The target was a PaaI family thioesterase from Pseudomonadota: MAQSELDCTFPYDPVSDRLGITYARIADGVCLARLDAGPVHCNVFGVVHGAVLFAMADTAMGYALLNVLGGQLRLGSISVTANYLSPVPPGRVSARAALVRQGRTVAFLDCDIADAAGNVCACFSGIFHIRPADKDRQP

The starting binder was a nanobody (VHH): QVQLVESGGALVQPGGSLRLSCAASGFSVSTYVMRWYRQAPGKEREWVAGMSGRTGFISYEDSVKGRFTISRDDARNTVYLQMNSLKPEDTAVYYCNVLIDRSYWGQGTQVTVSS

A model of the two together, with the target as the first chain:
């Protein structure tokens, strides 16, 4: 597992660690994630399992939102919708999550999944809850 | 090279309408999240509307919902903000934004709603 998964700016994610998902960029409401998918990530048909793509997208969207919340863990998913457009072969998988809207209590995010050739093979939409900031912060 | 150029800002009376344009180059408006922000004098820049690139999902800030409409023309690579029922509090510099590997911004266009 690459050391980049333990970025001190963002909390450790055991699912990303277990799956081998790494993060190339988390800034400005964007999260770029990568996975070198091998046999352990594939379904019985030899393509990347939809659940792996879901985990990748859900986490990437969460990190994109966490970035604009200044790293404060006051978010949670309300719904995540997956649209699987074509099979993803083993190899390099890329995810690009982006914040569409940051309201006061709700945020909307996209995430595209691409294969090694750059073809978008799945797209996700996320609706996230934002809790009020911690009021125990003292002057 | 990513470039965004806003146009269409003007002085209008309360209750009037304007259509803002954001001409994009260096990327496709259909691929990425496109957003409109505004900044009134002495205030922080605030999000106004956003449009998902692939799915076309659209969302608005509460105070503009029902009055503003974001849209795009993929052939012209341009995003629009139709602003109806304008109010003095809509006075601001309006900015177009795209999220690629980071935020990219245009130079802005001034909208003034006279009281």
């Amino acid at each position: 597992m690459a050391q980049s998964e333990l970025d001190c700016t963002f909390p450790y994610d055991p699912v990303s660690d277990r799956l081998g998902i790494t993060y190339a960029r988390i800034a400005d409401g964007v999260c770029l994630a990568r996975l070198d998918a091998g046999p352990v990530h594939c379904n019985v048909f030899g393509v990347v399992h939809g659940a792996v793509l879901f985990a990748m997208a859900d986490t990437a969207m969460g990190y994109a939102l966490l970035n604009v919340l200044g790293g404060q863990l006051r978010l949670g998913s309300i719904s995540v919708t997956a649209n699987y457009l074509s099979p993803v072969p083993p190899g390099r998988v890329s995810a690009r999550a982006a914040l569409v809207r940051q309201g006061r209590t709700v945020a909307f995010l996209d995430c595209d999944i691409a294969d090694a050739a750059g073809n978008v093979c799945a797209c996700f939409s996320g609706i996230f809850h934002i809790r009020p900031a911690d009021k125990d912060r003292q002057p | 090279q990513v470039q965004l150029v806003e146009s269409g800002g003007a002085l209008v009376q309360p209750g009037g309408s304007l259509r803002l344009s954001c001409a994009a180059s260096g990327f496709s408006v259909s691929t990425y999240v496109m957003r409109w922000y505004r900044q009134a004098p002495g205030k922080e820049r605030e999000w106004v509307a956003g449009m998902s690139g692939r799915t076309g999902f659209i969302s608005y800030e509460d105070s503009v919902k029902g009055r503003f409409t974001i849209s795009r023309d993929d052939a012209r690579n341009t995003v629009y903000l139709q602003m109806n029922s304008l109010k003095p509090e809509d006075t601001a510099v309006y900015y177009c934004n795209v999220l690629i590997d980071r935020s990219y911004w245009g130079q802005g266009t001034q909208v003034t709603v006279s009281s």

The site lay mostly on the target's β-strands, where hydrophobic V100 and F108 sat among charged R96, R101, D110 and D112. The binder's CDR2 faced F108 and the aspartates, its framework met R101, and CDR3 reached R96 and the stretch from R25 to V30. Numbering is sequential along each chain, not by an antibody scheme. All structures and binding outcomes here were computed, and none was measured.

The first variant, R54H, replaced a CDR2 arginine that formed a salt bridge with the target's D112 and lay against V120. The predicted interaction with the target suffered relative to the starting design. No reliable pose emerged, but the shorter, mostly neutral histidine would have given up the salt bridge, which may have mattered in this setting.

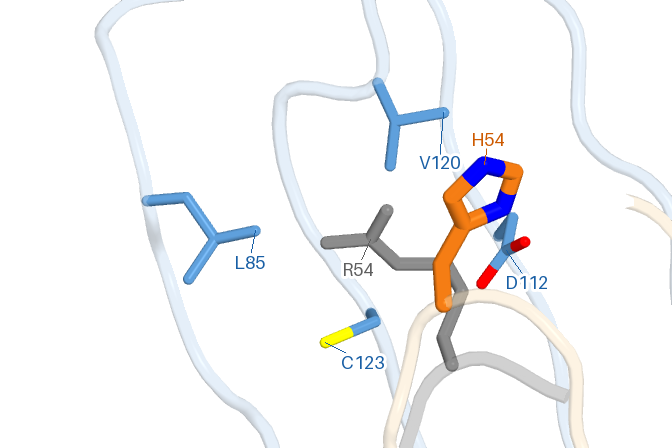
R54H near the target's D112, V120 and C123, with the old side chain gray, the new one orange and target residues blue. Each close-up shows one of several predicted models, with close polar atoms joined by dashes; some don't hold up in repeat predictions, and the text doesn't count them.

R54K/F57L changed the same arginine along with the CDR2 phenylalanine resting on the target's F108. Under this pair, predicted affinity went down. The binder could not be placed with confidence. Lysine kept the charge but not arginine's hydrogen-bonding geometry, and leucine offered no ring to F108, so either could have been responsible.

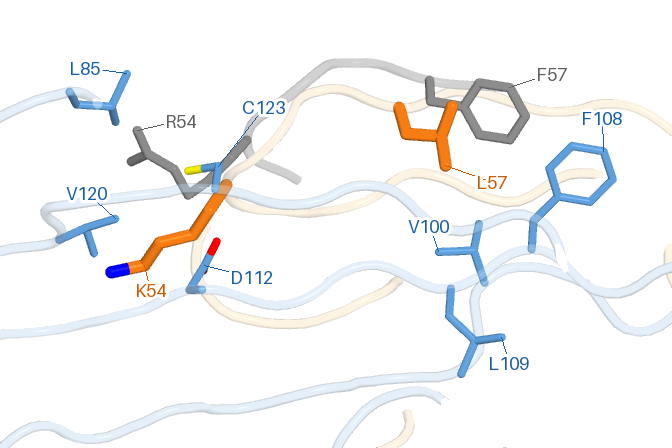
R54K/F57L with the target's V100, F108, D112 and V120.

R35M/D101N altered a CDR1 arginine that only grazed the target's L99 and V100, and a CDR3 aspartate with a backbone hydrogen bond to the target's R25. Carrying both, the nanobody was predicted to be a weaker binder than the running best. Its pose was uncertain, and the effects of removing the two charges could not be separated.

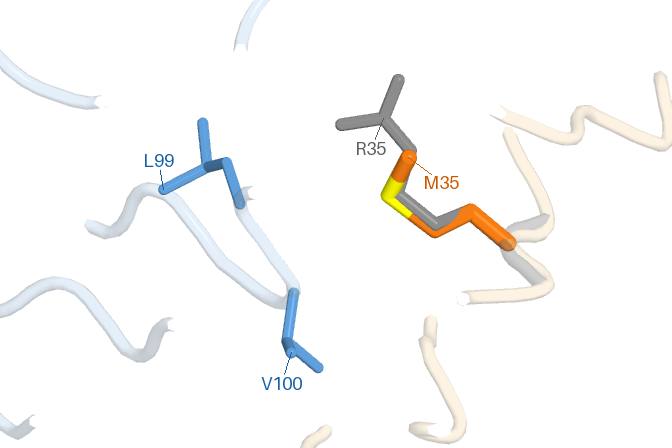
R35M laid onto the earlier pose, beside the target's L99 and V100.

S52Y/R102Y put tyrosines in place of a CDR2 serine hydrogen-bonded to the target's D110 and a CDR3 arginine close to the like-charged target R25. The modelled interaction suffered, and no dependable pose was found. Any relief of repulsion may have been outweighed by crowding a ring into the serine's space.

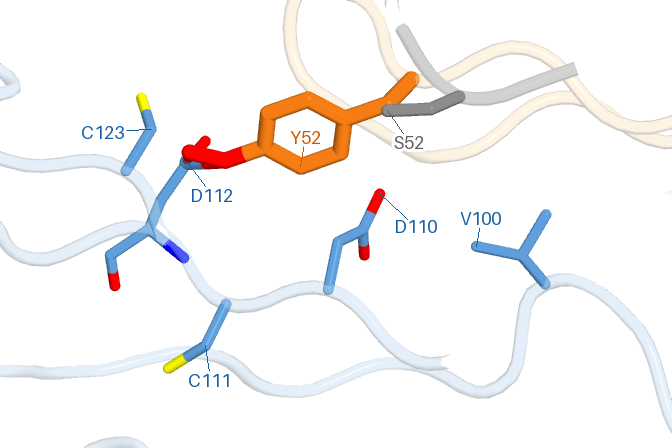
S52Y with the target's V100, D110 and D112.

L99V shortened a CDR3 leucine that contacted the target's V30, A98 and L99 and made a backbone hydrogen bond to R96. Under L99V, computed affinity went down. The placement was unreliable, though reduced hydrophobic reach could have been costly with the rest of the interface as it then stood.

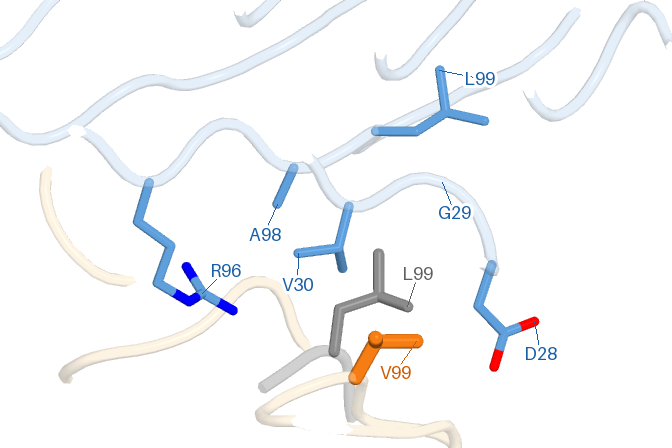
L99V laid onto the earlier pose, near the target's V30, R96, A98 and L99.

F57Y/S59Q added a hydroxyl to the ring on the target's F108 and lengthened a CDR2 serine hydrogen-bonded to the target's R101. The variant was expected to bind more weakly than the running best. It had no well-defined pose. Both replacements put polar groups near a hydrophobic patch, a possible cost that could not be assigned to either.

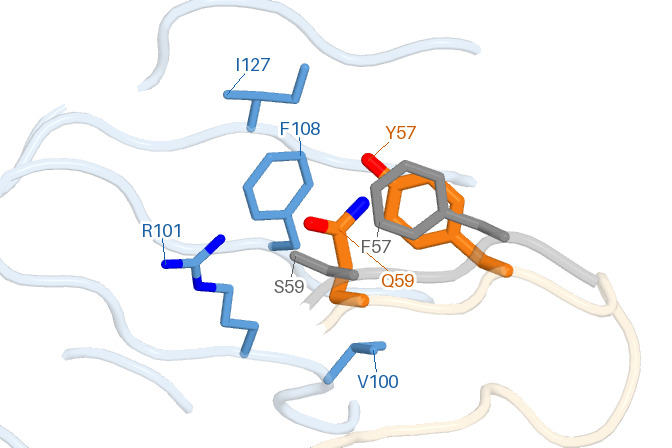
F57Y/S59Q with the target's V100, R101, F108 and I127.

S59I replaced that same serine, the partner of the target's R101, on its own. The predicted interaction benefited, and the variant became the running best. Isoleucine lay against the target's V100, R101 and F108. Covering this patch apparently outweighed the hydrogen bonds lost from binder residues 59, W47 and S52, as well as the loss of binder V33's contact with the target's A98.

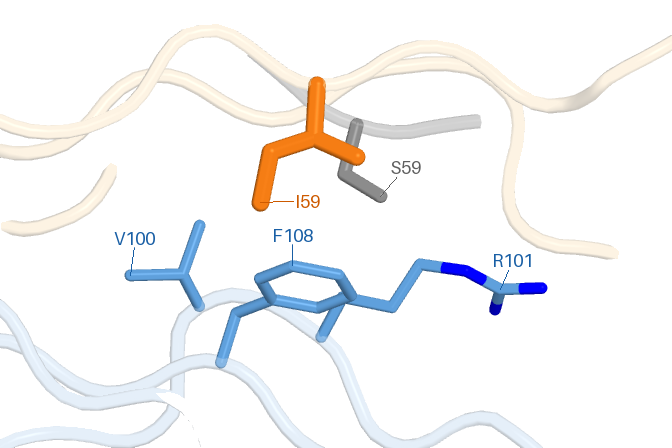
S59I with the target's V100, R101 and F108.

R35Y/I100V was built on S59I, where the binder's R35 now hydrogen-bonded to the backbone of the target's L99, and the binder's I100 had a backbone hydrogen bond to the target's R96. Predicted affinity fell sharply, with no trustworthy pose. Valine could in principle keep a backbone bond, which made the arginine's loss the likelier cause, although the pair did not prove it.

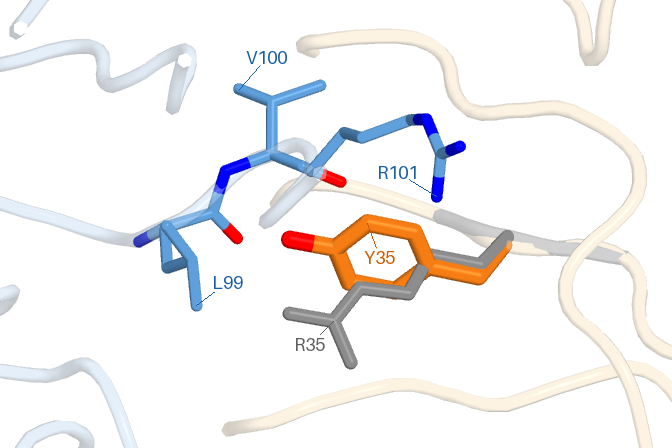
R35Y laid onto the earlier pose, beside the target's L99, V100 and R101.

R54H/L99V combined two earlier replacements, now alongside I59. The binder's R54 had been salt-bridged to the target's D112 and touching V120 and C123, while the binder's L99 met the target's V30 and R96. Carrying the pair, the nanobody was predicted to bind more strongly, and it became the running best. H54 hydrogen-bonded to D112 and stayed against C123, V99 kept the leucine's contacts, and the binder's E61 gained a salt bridge to the target's R101. Each replacement had lost alone in the starting design, so their value seemed to depend on I59, on each other, or both.

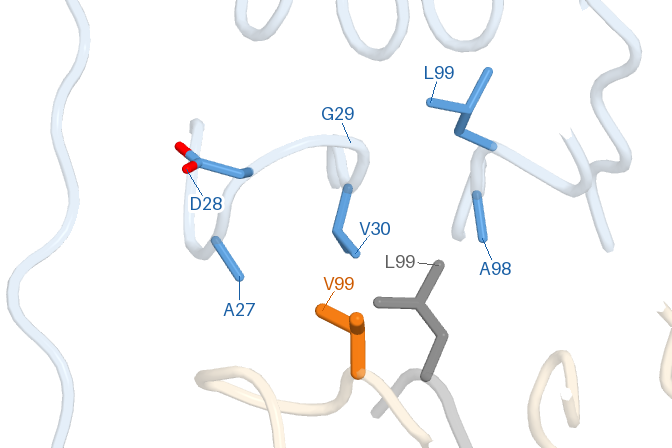
L99V near the target's D28, V30, A98 and L99.

G50S added a side chain at a CDR2 position that scarcely reached the target's V100. The modelled interaction benefited, and the replacement was carried forward. Serine sat against V100 and hydrogen-bonded to its backbone, while the binder's E61 lost its salt bridge. A small hydroxyl group probably filled a gap and satisfied a backbone group on the target's strand.

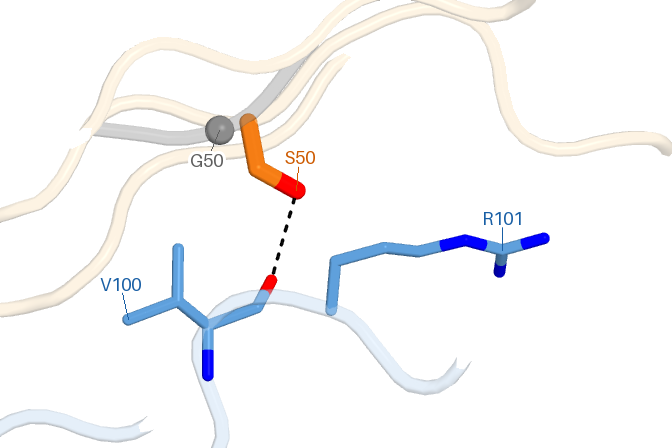
G50S with the target's V100 and R101.

S52T added a methyl group to a serine that by then rested on the target's V100. Under S52T, computed affinity dropped steeply. Threonine touched both V100 and D110, but the pose shifted: the binder's T55 left the target's D110, and F57 left V100 and S125. Even one extra branch seemed enough to displace the neighbouring CDR2 residues.

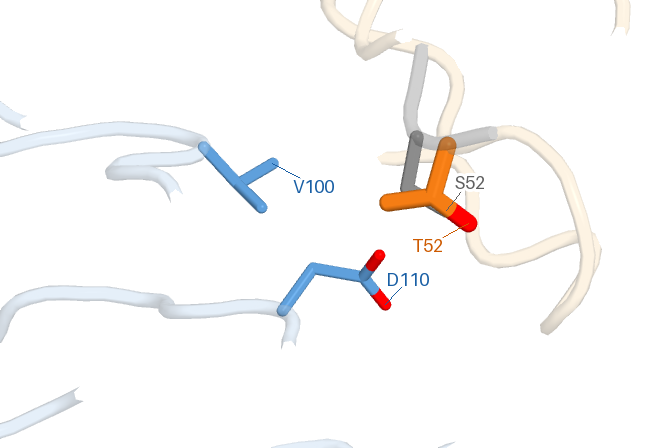
S52T with the target's V100 and D110.

R35V removed the arginine that hydrogen-bonded to the backbone of the target's L99, this time with no accompanying replacement. The variant was predicted to be a far weaker binder than the running best. No convincing pose was obtained, but a short nonpolar side chain could not have supplied that bond.

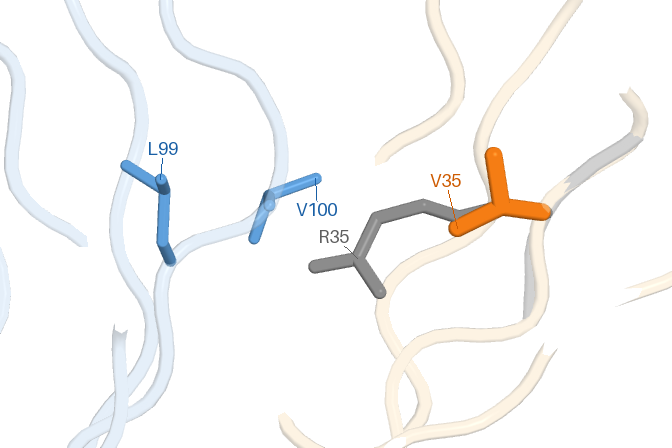
R35V laid onto the earlier pose, beside the target's L99 and V100.

T55I changed a CDR2 threonine lying against the target's D110 and S125. The predicted interaction benefited, giving a new running best. Isoleucine contacted the target's N83 instead, the binder's S52 regained its hydrogen bond to D110, and F57 reached the target's I127. The gain may have come from the loop settling better as much as from the new side chain itself.

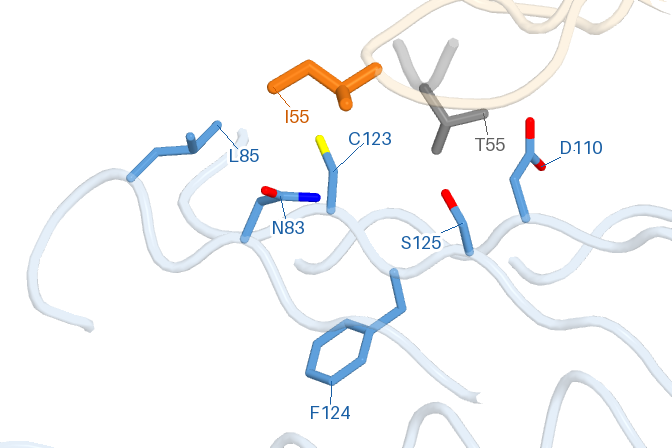
T55I with the target's N83, L85, D110 and S125.

S52Q lengthened the serine that was once again hydrogen-bonded to the target's D110. Modelled affinity went down a long way, and the pose was unresolved. Glutamine can also donate hydrogen bonds, so size was the likelier problem, consistent with the tyrosine and threonine variants.

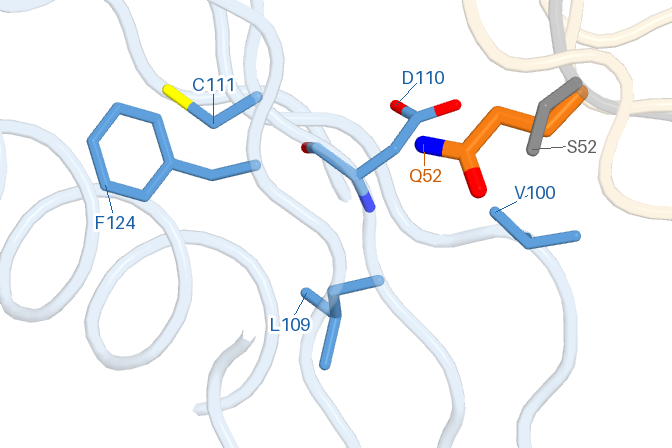
S52Q laid onto the earlier pose, near the target's V100 and D110.

V33Y/S50I enlarged two binder residues touching the target's V100, one of them the serine bonded to its backbone. Carrying these, the nanobody was expected to bind much more weakly than the running best. It could not be positioned reliably. Crowding around V100 and loss of the hydroxyl at 50 were both plausible causes.

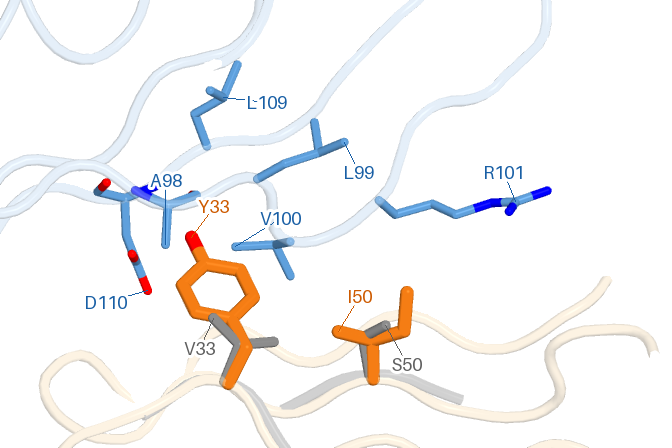
V33Y/S50I laid onto the earlier pose, near the target's A98, V100 and D110.

S50P changed only the serine bonded to the backbone of the target's V100. The computed interaction suffered badly, and no credible pose remained. Proline cannot donate a hydrogen bond and may also have distorted the binder's strand.

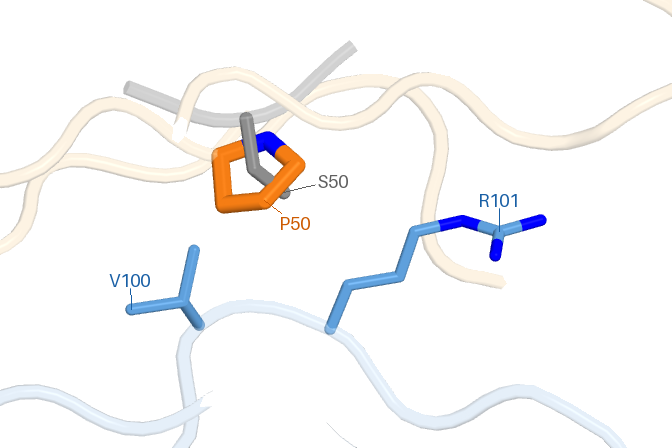
S50P with the target's V100 and R101.

R102P replaced a CDR3 arginine that by now just brushed the target's A27. Under R102P, predicted affinity fell greatly. Proline made only glancing contact with the target's D28. The binder's D101 gained a salt bridge to the target's R25, but I100 lost its backbone bond to R96 and I55 left N83. The damage probably came from constraining the CDR3 backbone, since the arginine itself had touched so little.

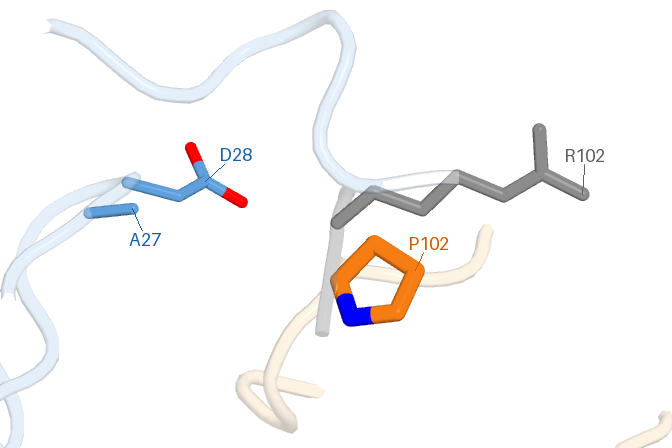
R102P with the target's A27 and D28.

R35S put a small polar residue in place of the arginine bonded to the backbone of the target's L99. The variant was predicted to bind far more weakly than the running best. Serine made no lasting contact with the target, and the pose moved. Polarity without reach was apparently insufficient, in keeping with the other losses at this position.

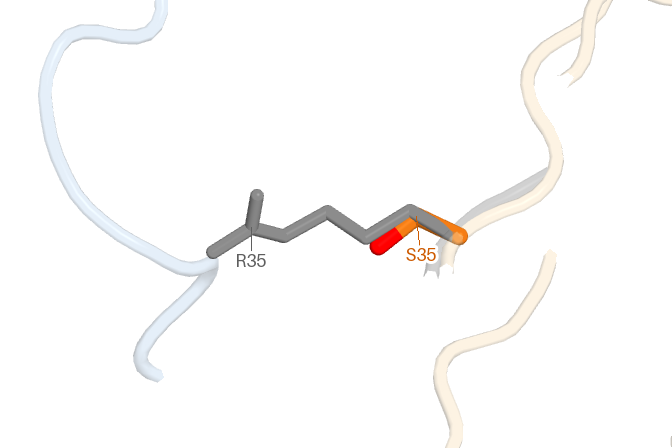
R35S, with the earlier binder laid onto the variant's pose.

The best design overall carried G50S/R54H/T55I/S59I/L99V. It had a confidently modelled interface and was predicted to bind far better than the start. Its sequence was: QVQLVESGGALVQPGGSLRLSCAASGFSVSTYVMRWYRQAPGKEREWVASMSGHIGFIIYEDSVKGRFTISRDDARNTVYLQMNSLKPEDTAVYYCNVVIDRSYWGQGTQVTVSS

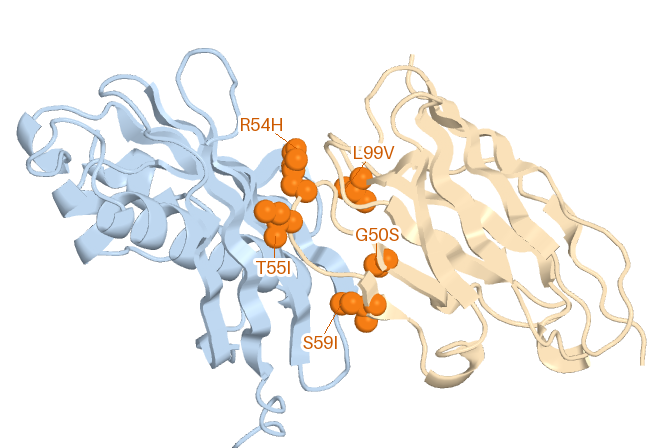
The final complex, with the target pale blue, the binder pale orange and side chains that differ from the start as orange spheres.

The predictions favored a binder that combined hydrogen bonds to the target's strands with hydrophobic cover beside them. The polar anchors were a long donor, R35, reaching the backbone of the target's L99, a small donor, S50, at the backbone of V100, and a small unbranched S52 at D110. Binder H54 served the target's D112 once I59 and V99 were present. Hydrophobic cover came from F57, spread over the target's V100, F108 and S125 to I127, with I59 on F108, I55 on N83 and V33 on V100. The binder's Y32 and W47 rested on the target's R96 and R101, and binder residues 99 and 100 held R96 through backbone hydrogen bonds.

The predictions argued against replacing binder R35, enlarging S52, or placing proline at 50 or 102. Added bulk at 33 and 50 and changes to F57 also fared poorly, though only in paired replacements. Salt bridges were an unreliable guide, since some were lost in variants that improved and one was gained in a variant that did much worse. Close fit in CDR2 and preserved backbone hydrogen bonds appeared to matter more.